Client: The target is an alpha/beta hydrolase from Actinomycetes: MPEANDPPALAPTIPAVLEGGPNDLPATVRRLRVPADDQKVKIAHRGGYEHFERAAPRPSGDTAVVFHWTTRTKVAE

The starting minibinder is: SNEDKIRDILIAMISSFLLSSGFSDRMSKELASEIAEMVLPTVVEGLRSVERVTDDSVLAFIEKHYGSFDGFMIKIEELLRLVLKRRAQ

Computed backbone of the complex, before any changes:
């Protein structure tokens, strides 16, 4: 596969907000930039991962894309 | 210490961004630590008068100092490119 989507230095990114999930996921990790076409986000948290899926588009132009928490997984040991 | 707490917050923030951007778990943590050290003095100085550092106080300073959270993340992307360039040499 050609390097169509190299890691973050090359792809256009958009601001994103992560909603839901554990109460102890800090505000500082709930805002990030993601590649514009990504439909899922994974965040490392407490020895596992919190998974978020992109919500339906909201009014364009002035808000970050919202991702909603769906599930948690633990990294296999 | 407040500095250690700020460092931990920055590492978590940057590693979360890197992981979501496709870096492995190991590389995300490693690069985040290196990049965090590059911005740490600025954030520590900006929060010098804050009695108790929290994630919200770090976020508030970042938005104030860099103009927006996006402005901060643009800076992080620039530092990432610098770090990756140095590692490739």
């Amino acid at each position: 596969m050609p390097e169509a989507n190299d890691p973050p230095a090359l792809a256009p990114t958009i601001p994103a907000v992560l909603e839901g999930g554990p109460n102890d996921l800090p505000a500082t990790v709930r805002r990030l930039r993601v590649p514009a076409d990504d439909q899922k986000v994974k965040i490392a948290h407490r020895g596992g991962y919190e998974h978020f899926e992109r919500a339906a588009p909201r009014p364009s132009g002035d808000t970050a894309v919202v991702f909603h928490w769906t599930t948690r997984t633990k990294v296999a040991e | 210490s407040n500095e250690d707490k700020i460092r931990d917050i920055l590492i978590a923030m940057i590693s979360s961004f890197l992981l979501s951007s496709g870096f492995s778990d190991r590389m995300s943590k490693e690069l985040a630590s290196e990049i965090a050290e590059m911005v740490l003095p600025t954030v520590v100085e900006g929060l010098r008068s804050v009695e108790r550092v929290t994630d919200d106080s770090v976020l508030a300073f970042i938005e104030k100092h860099y103009g927006s959270f996006d402005g901060f993340m643009i800076k992080i992307e620039e530092l990432l490119r610098l770090v990756l360039k140095r590692r490739a040499q």

Consultant: All structures and binding changes here are computed predictions, not measurements.

Client: What happens with D to W at binder position 70, plus L to G at position 80?

Consultant: This mutant is predicted to bind far worse. In helix 4, D70 rests against target P15 and forms a salt bridge with target R33, while L80 only grazes target P8. The mutant has no reliable placement. Losing the charge could be responsible, as could glycine loosening the helix.

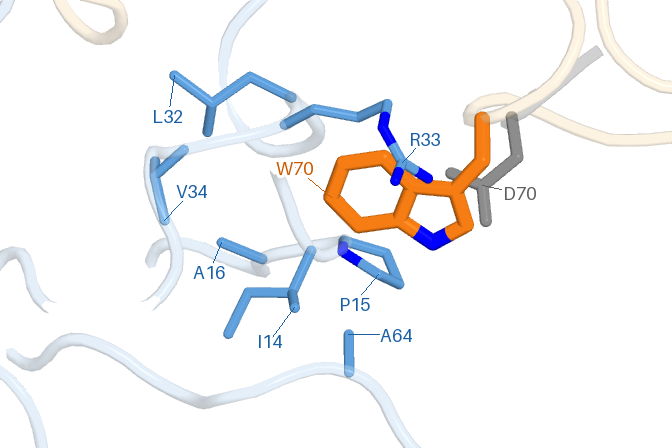
D to W at position 70, overlaid on the parent's pose, with the old side chain gray, the new one orange and target residues, including P15 and R33, blue. Here and below, any dashes link polar atoms that lie close in one sampled model; the text counts only contacts that most of the models share.

Client: And D to M at position 70 alone?

Consultant: Again the modelled interaction gets far weaker, with no dependable pose. Methionine can pack but cannot pair with the charge of target R33, which suggests that the salt bridge matters.

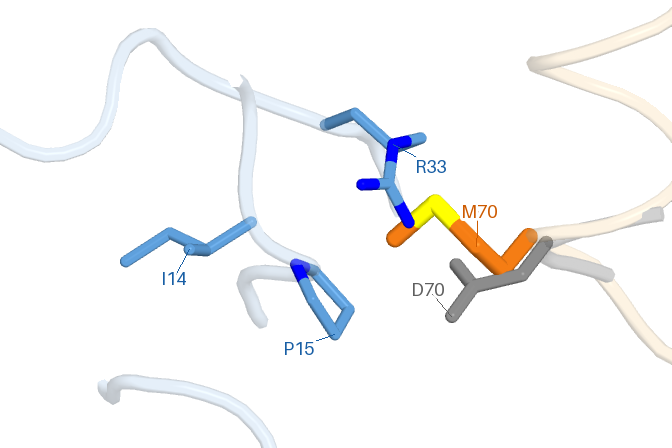
D to M at position 70, overlaid on the parent's pose beside target I14, P15 and R33.

Client: What about F to K at position 69 with M to E at position 73?

Consultant: That is expected to be a far weaker binder. In helix 4, F69 lies against target R31 and M73 against target R33. Charged replacements may pack poorly along those arginines, but the mutant's placement is uncertain and neither mutation can be singled out.

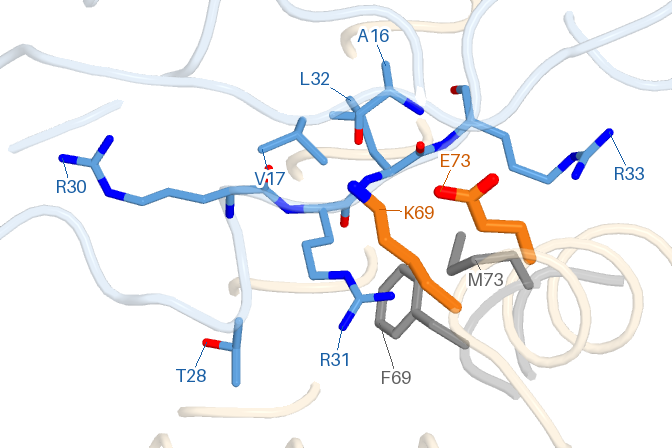
F to K at position 69 and M to E at position 73, overlaid on the parent's pose near target R31 and R33.

Client: D to V at position 55?

Consultant: It is predicted to bind far more weakly. D55, in helix 3, sits against target T28 and hydrogen-bonds to it. Valine's side chain cannot make that bond, which may be why no convincing pose emerges.

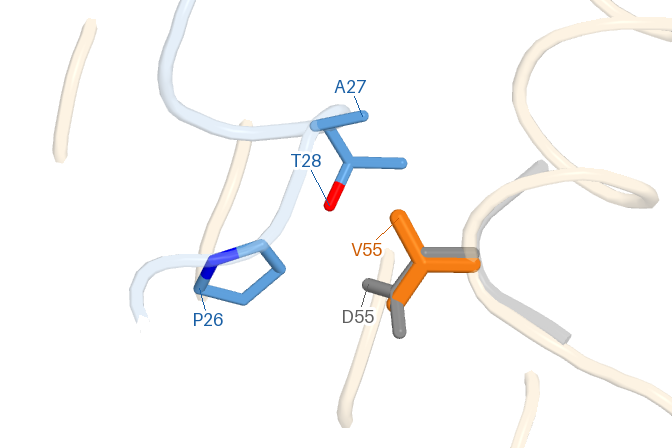
D to V at position 55, overlaid on the parent's pose by target P26, A27 and T28.

Client: S to N at position 16?

Consultant: This mutant is predicted to bind better and becomes the parent. In helix 1, S16 touches target V29, whereas N16 packs against target I43 and hydrogen-bonds to the backbone of target A44. The longer amide seems to reach a strand that serine cannot. Binder L80 also gains contact with target L10.

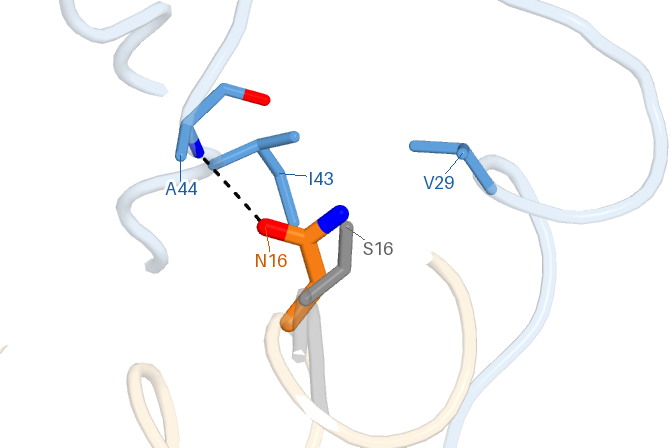
S to N at position 16, with target V29, I43 and A44.

Client: How does M to H at position 13 fare?

Consultant: The modelled interaction gets far weaker. M13, in helix 1, leans on target T28. A stiffer, more polar ring probably fits there less well than flexible methionine, though the mutant cannot be placed reliably.

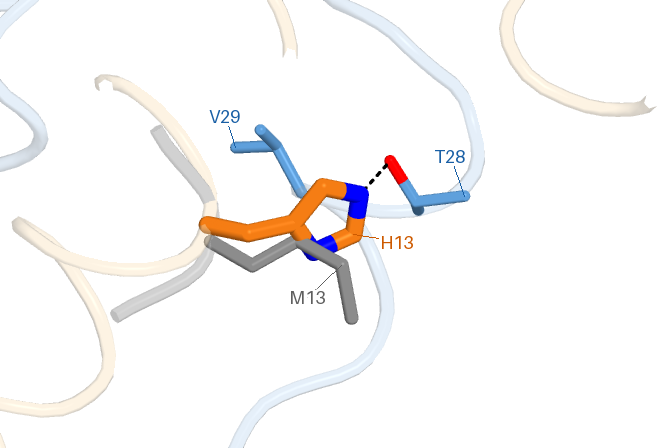
M to H at position 13, with target T28 and V29.

Client: I to N at position 9, together with E to Q at position 77?

Consultant: The pair is predicted to bind far worse, leaving no trustworthy pose. I9, in helix 1, contacts target T28. E77, in helix 4, touches target L10, hydrogen-bonds to target T13 and forms a salt bridge with target R33. Either the lost hydrophobic packing or the lost charge could account for it.

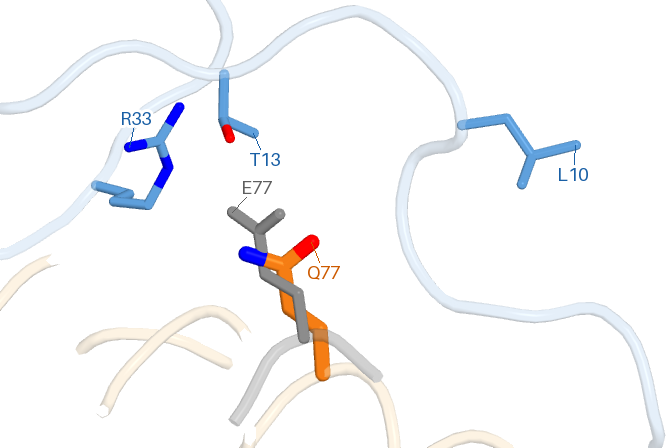
E to Q at position 77, with target L10, T13 and R33.

Client: N to L at position 16 and L to Y at position 59?

Consultant: This is expected to be a much weaker binder, and its placement is unclear. Leucine cannot keep N16's hydrogen bond to target A44. L59, in helix 3, only brushes target A27 and T28, where tyrosine might be too bulky. The two effects cannot be separated.

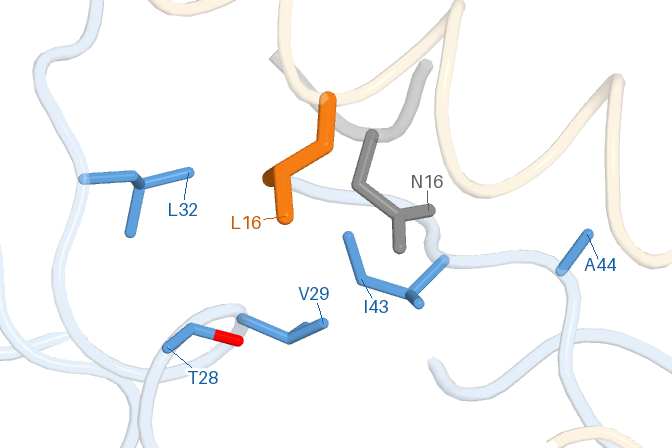
N to L at position 16, with target V29, I43 and A44.

Client: D to M at position 25?

Consultant: It is predicted to bind worse. D25, in helix 2, hydrogen-bonds to target Y49. Methionine still touches that tyrosine, but packing apparently does not make up for the bond.

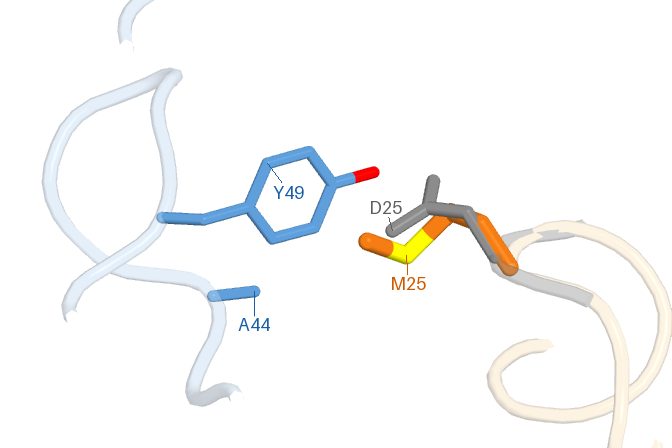
D to M at position 25, with target A44 and Y49.

Client: What does K to Q at position 85 do?

Consultant: Predicted binding is about the same, so the parent stays. K85, in helix 4, rests on target P7. Glutamine makes no lasting contact, and binder L80 loses target L10, so both contacts appear dispensable.

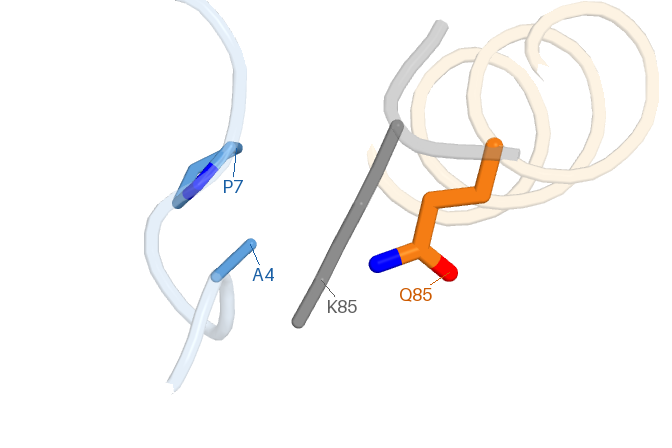
K to Q at position 85, with target A4 and P7.

Client: F to V at position 69?

Consultant: This mutant is predicted to bind far more tightly and becomes the parent, retaining N16. Valine packs against target R31, as phenylalanine does. Binder D70 regains contact with target P15, while binder E63 loses its salt bridge to target R31. The smaller side chain may let helix 4 settle better, but the contacts do not explain so large a gain.

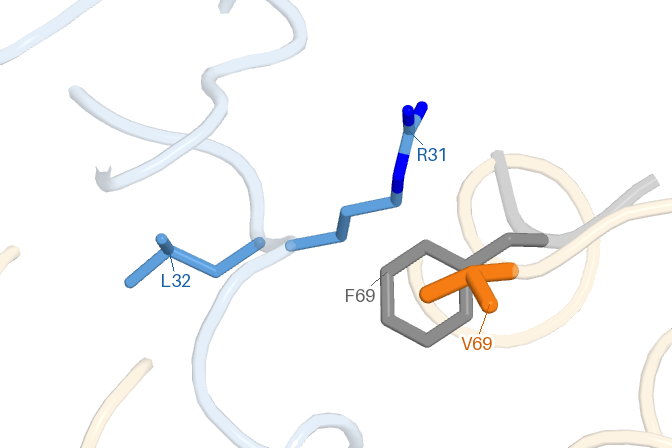
F to V at position 69, with target R31 and L32.

Client: And L to F at position 19?

Consultant: The modelled interaction gets weaker. In this parent, L19 of helix 1 lies against target Y49. Phenylalanine touches target K42 as well, but binder N16 loses its hydrogen bond to target A44. The larger ring may nudge the helix out of position.

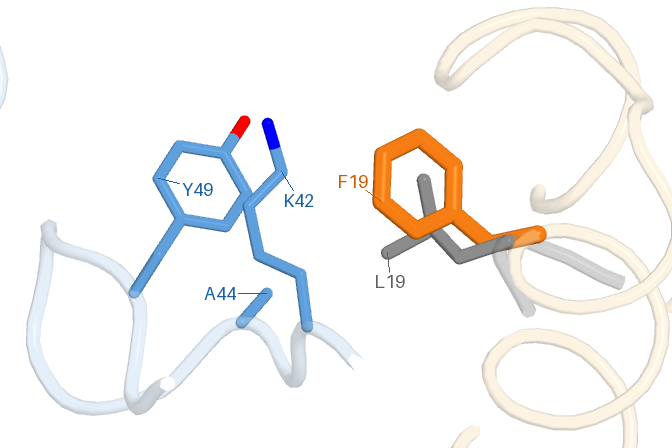
L to F at position 19, with target K42, A44 and Y49.

Client: M to D at position 13?

Consultant: It is predicted to bind far worse, with no credible pose. Aspartate is short and charged, an unlikely substitute for methionine against target T28. Together with the histidine mutant, this suggests a need for nonpolar packing here.

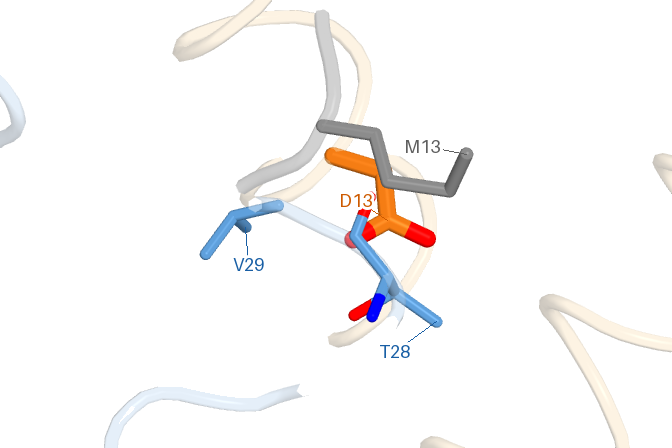
M to D at position 13, overlaid on the parent's pose beside target T28 and V29.

Client: S to N at position 20 with F to L at position 23?

Consultant: This is expected to be a stronger binder, and both mutations pass into the parent. S20, in helix 1, only skims the target around V41, whereas N20 packs against that valine and hydrogen-bonds to the backbone of target K42. Loop position 23 has no persistent contact before or after. N20 is thus the likelier cause, though no mutant isolates it.

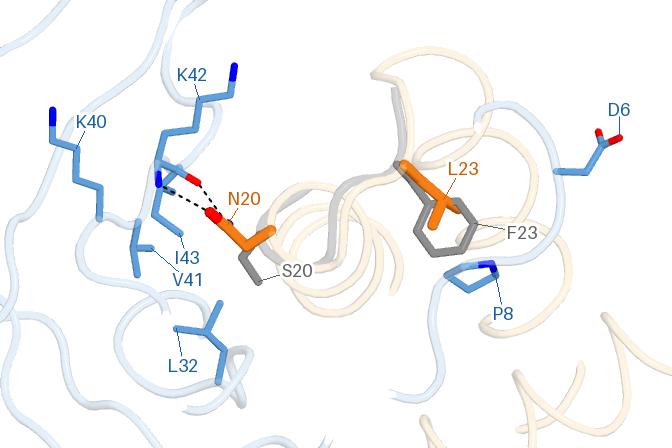
S to N at position 20 and F to L at position 23, with target P8, V41 and K42.

Client: D to K at position 55 and L to E at position 59?

Consultant: The modelled interaction gets much weaker, and the pose becomes uncertain. In the parent, D55 touches target P26 and hydrogen-bonds to target T28, while L59 covers target A27 and T28. Replacing the acceptor with lysine or putting a charge into that packing could each be costly.

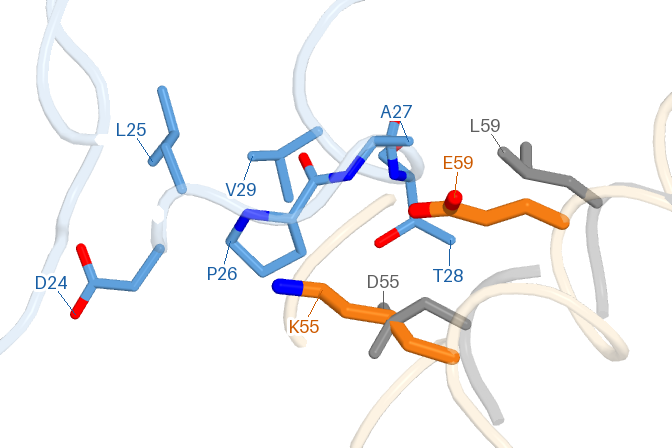
D to K at position 55 and L to E at position 59, overlaid on the parent's pose near target P26, A27 and T28.

Client: M to S at position 27?

Consultant: Predicted binding is essentially unchanged, and the parent is kept. Neither side chain at this helix 2 position engages the target consistently, which probably explains the tolerance.

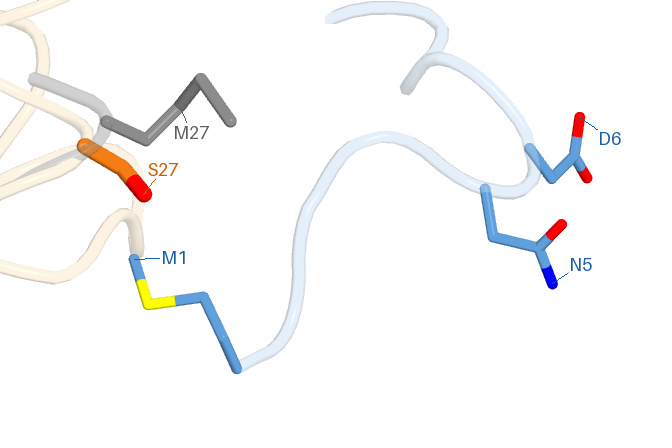
M to S at position 27, with target M1, N5 and D6.

Client: Which design comes out best overall?

Consultant: The one combining S to N at positions 16 and 20, F to L at position 23 and F to V at position 69. It is predicted to bind far better than the start, with a confidently modelled interface.

Its sequence is: SNEDKIRDILIAMISNFLLNSGLSDRMSKELASEIAEMVLPTVVEGLRSVERVTDDSVLAFIEKHYGSVDGFMIKIEELLRLVLKRRAQ

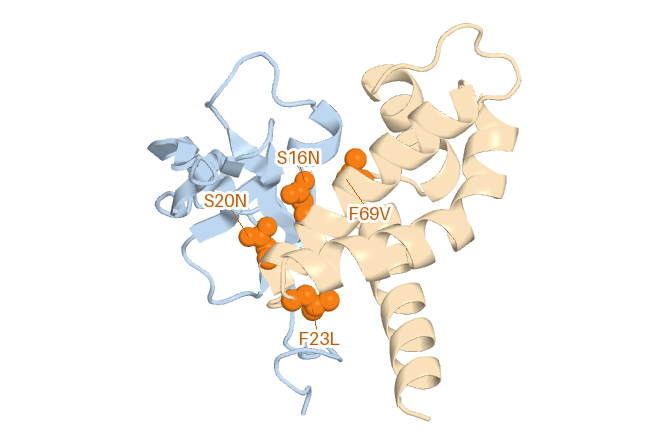
The final complex, with the target pale blue, the binder pale orange and side chains that differ from the start as orange spheres.

Client: What does this target want from a binder?

Consultant: The predictions favor asparagines at binder positions 16 and 20, bonding to the strand backbone at target A44 and K42. Beside target Y49, they prefer a hydrogen-bonding aspartate at 25 and leucine over phenylalanine at 19. Around target T28, they favor nonpolar side chains at 9, 13 and 59 and aspartate at 55. At target R33, they favor acidic residues at 70 and 77 with methionine packing at 73, and at target R31, a small hydrophobic residue at 69. The evidence for 9, 20, 59, 73 and 77 comes only from contacts and paired mutations.

The predictions argue against polar replacements at 13, bulky rings at 19 or 69, and trading the aspartates at 25, 55 or 70 for hydrophobic side chains.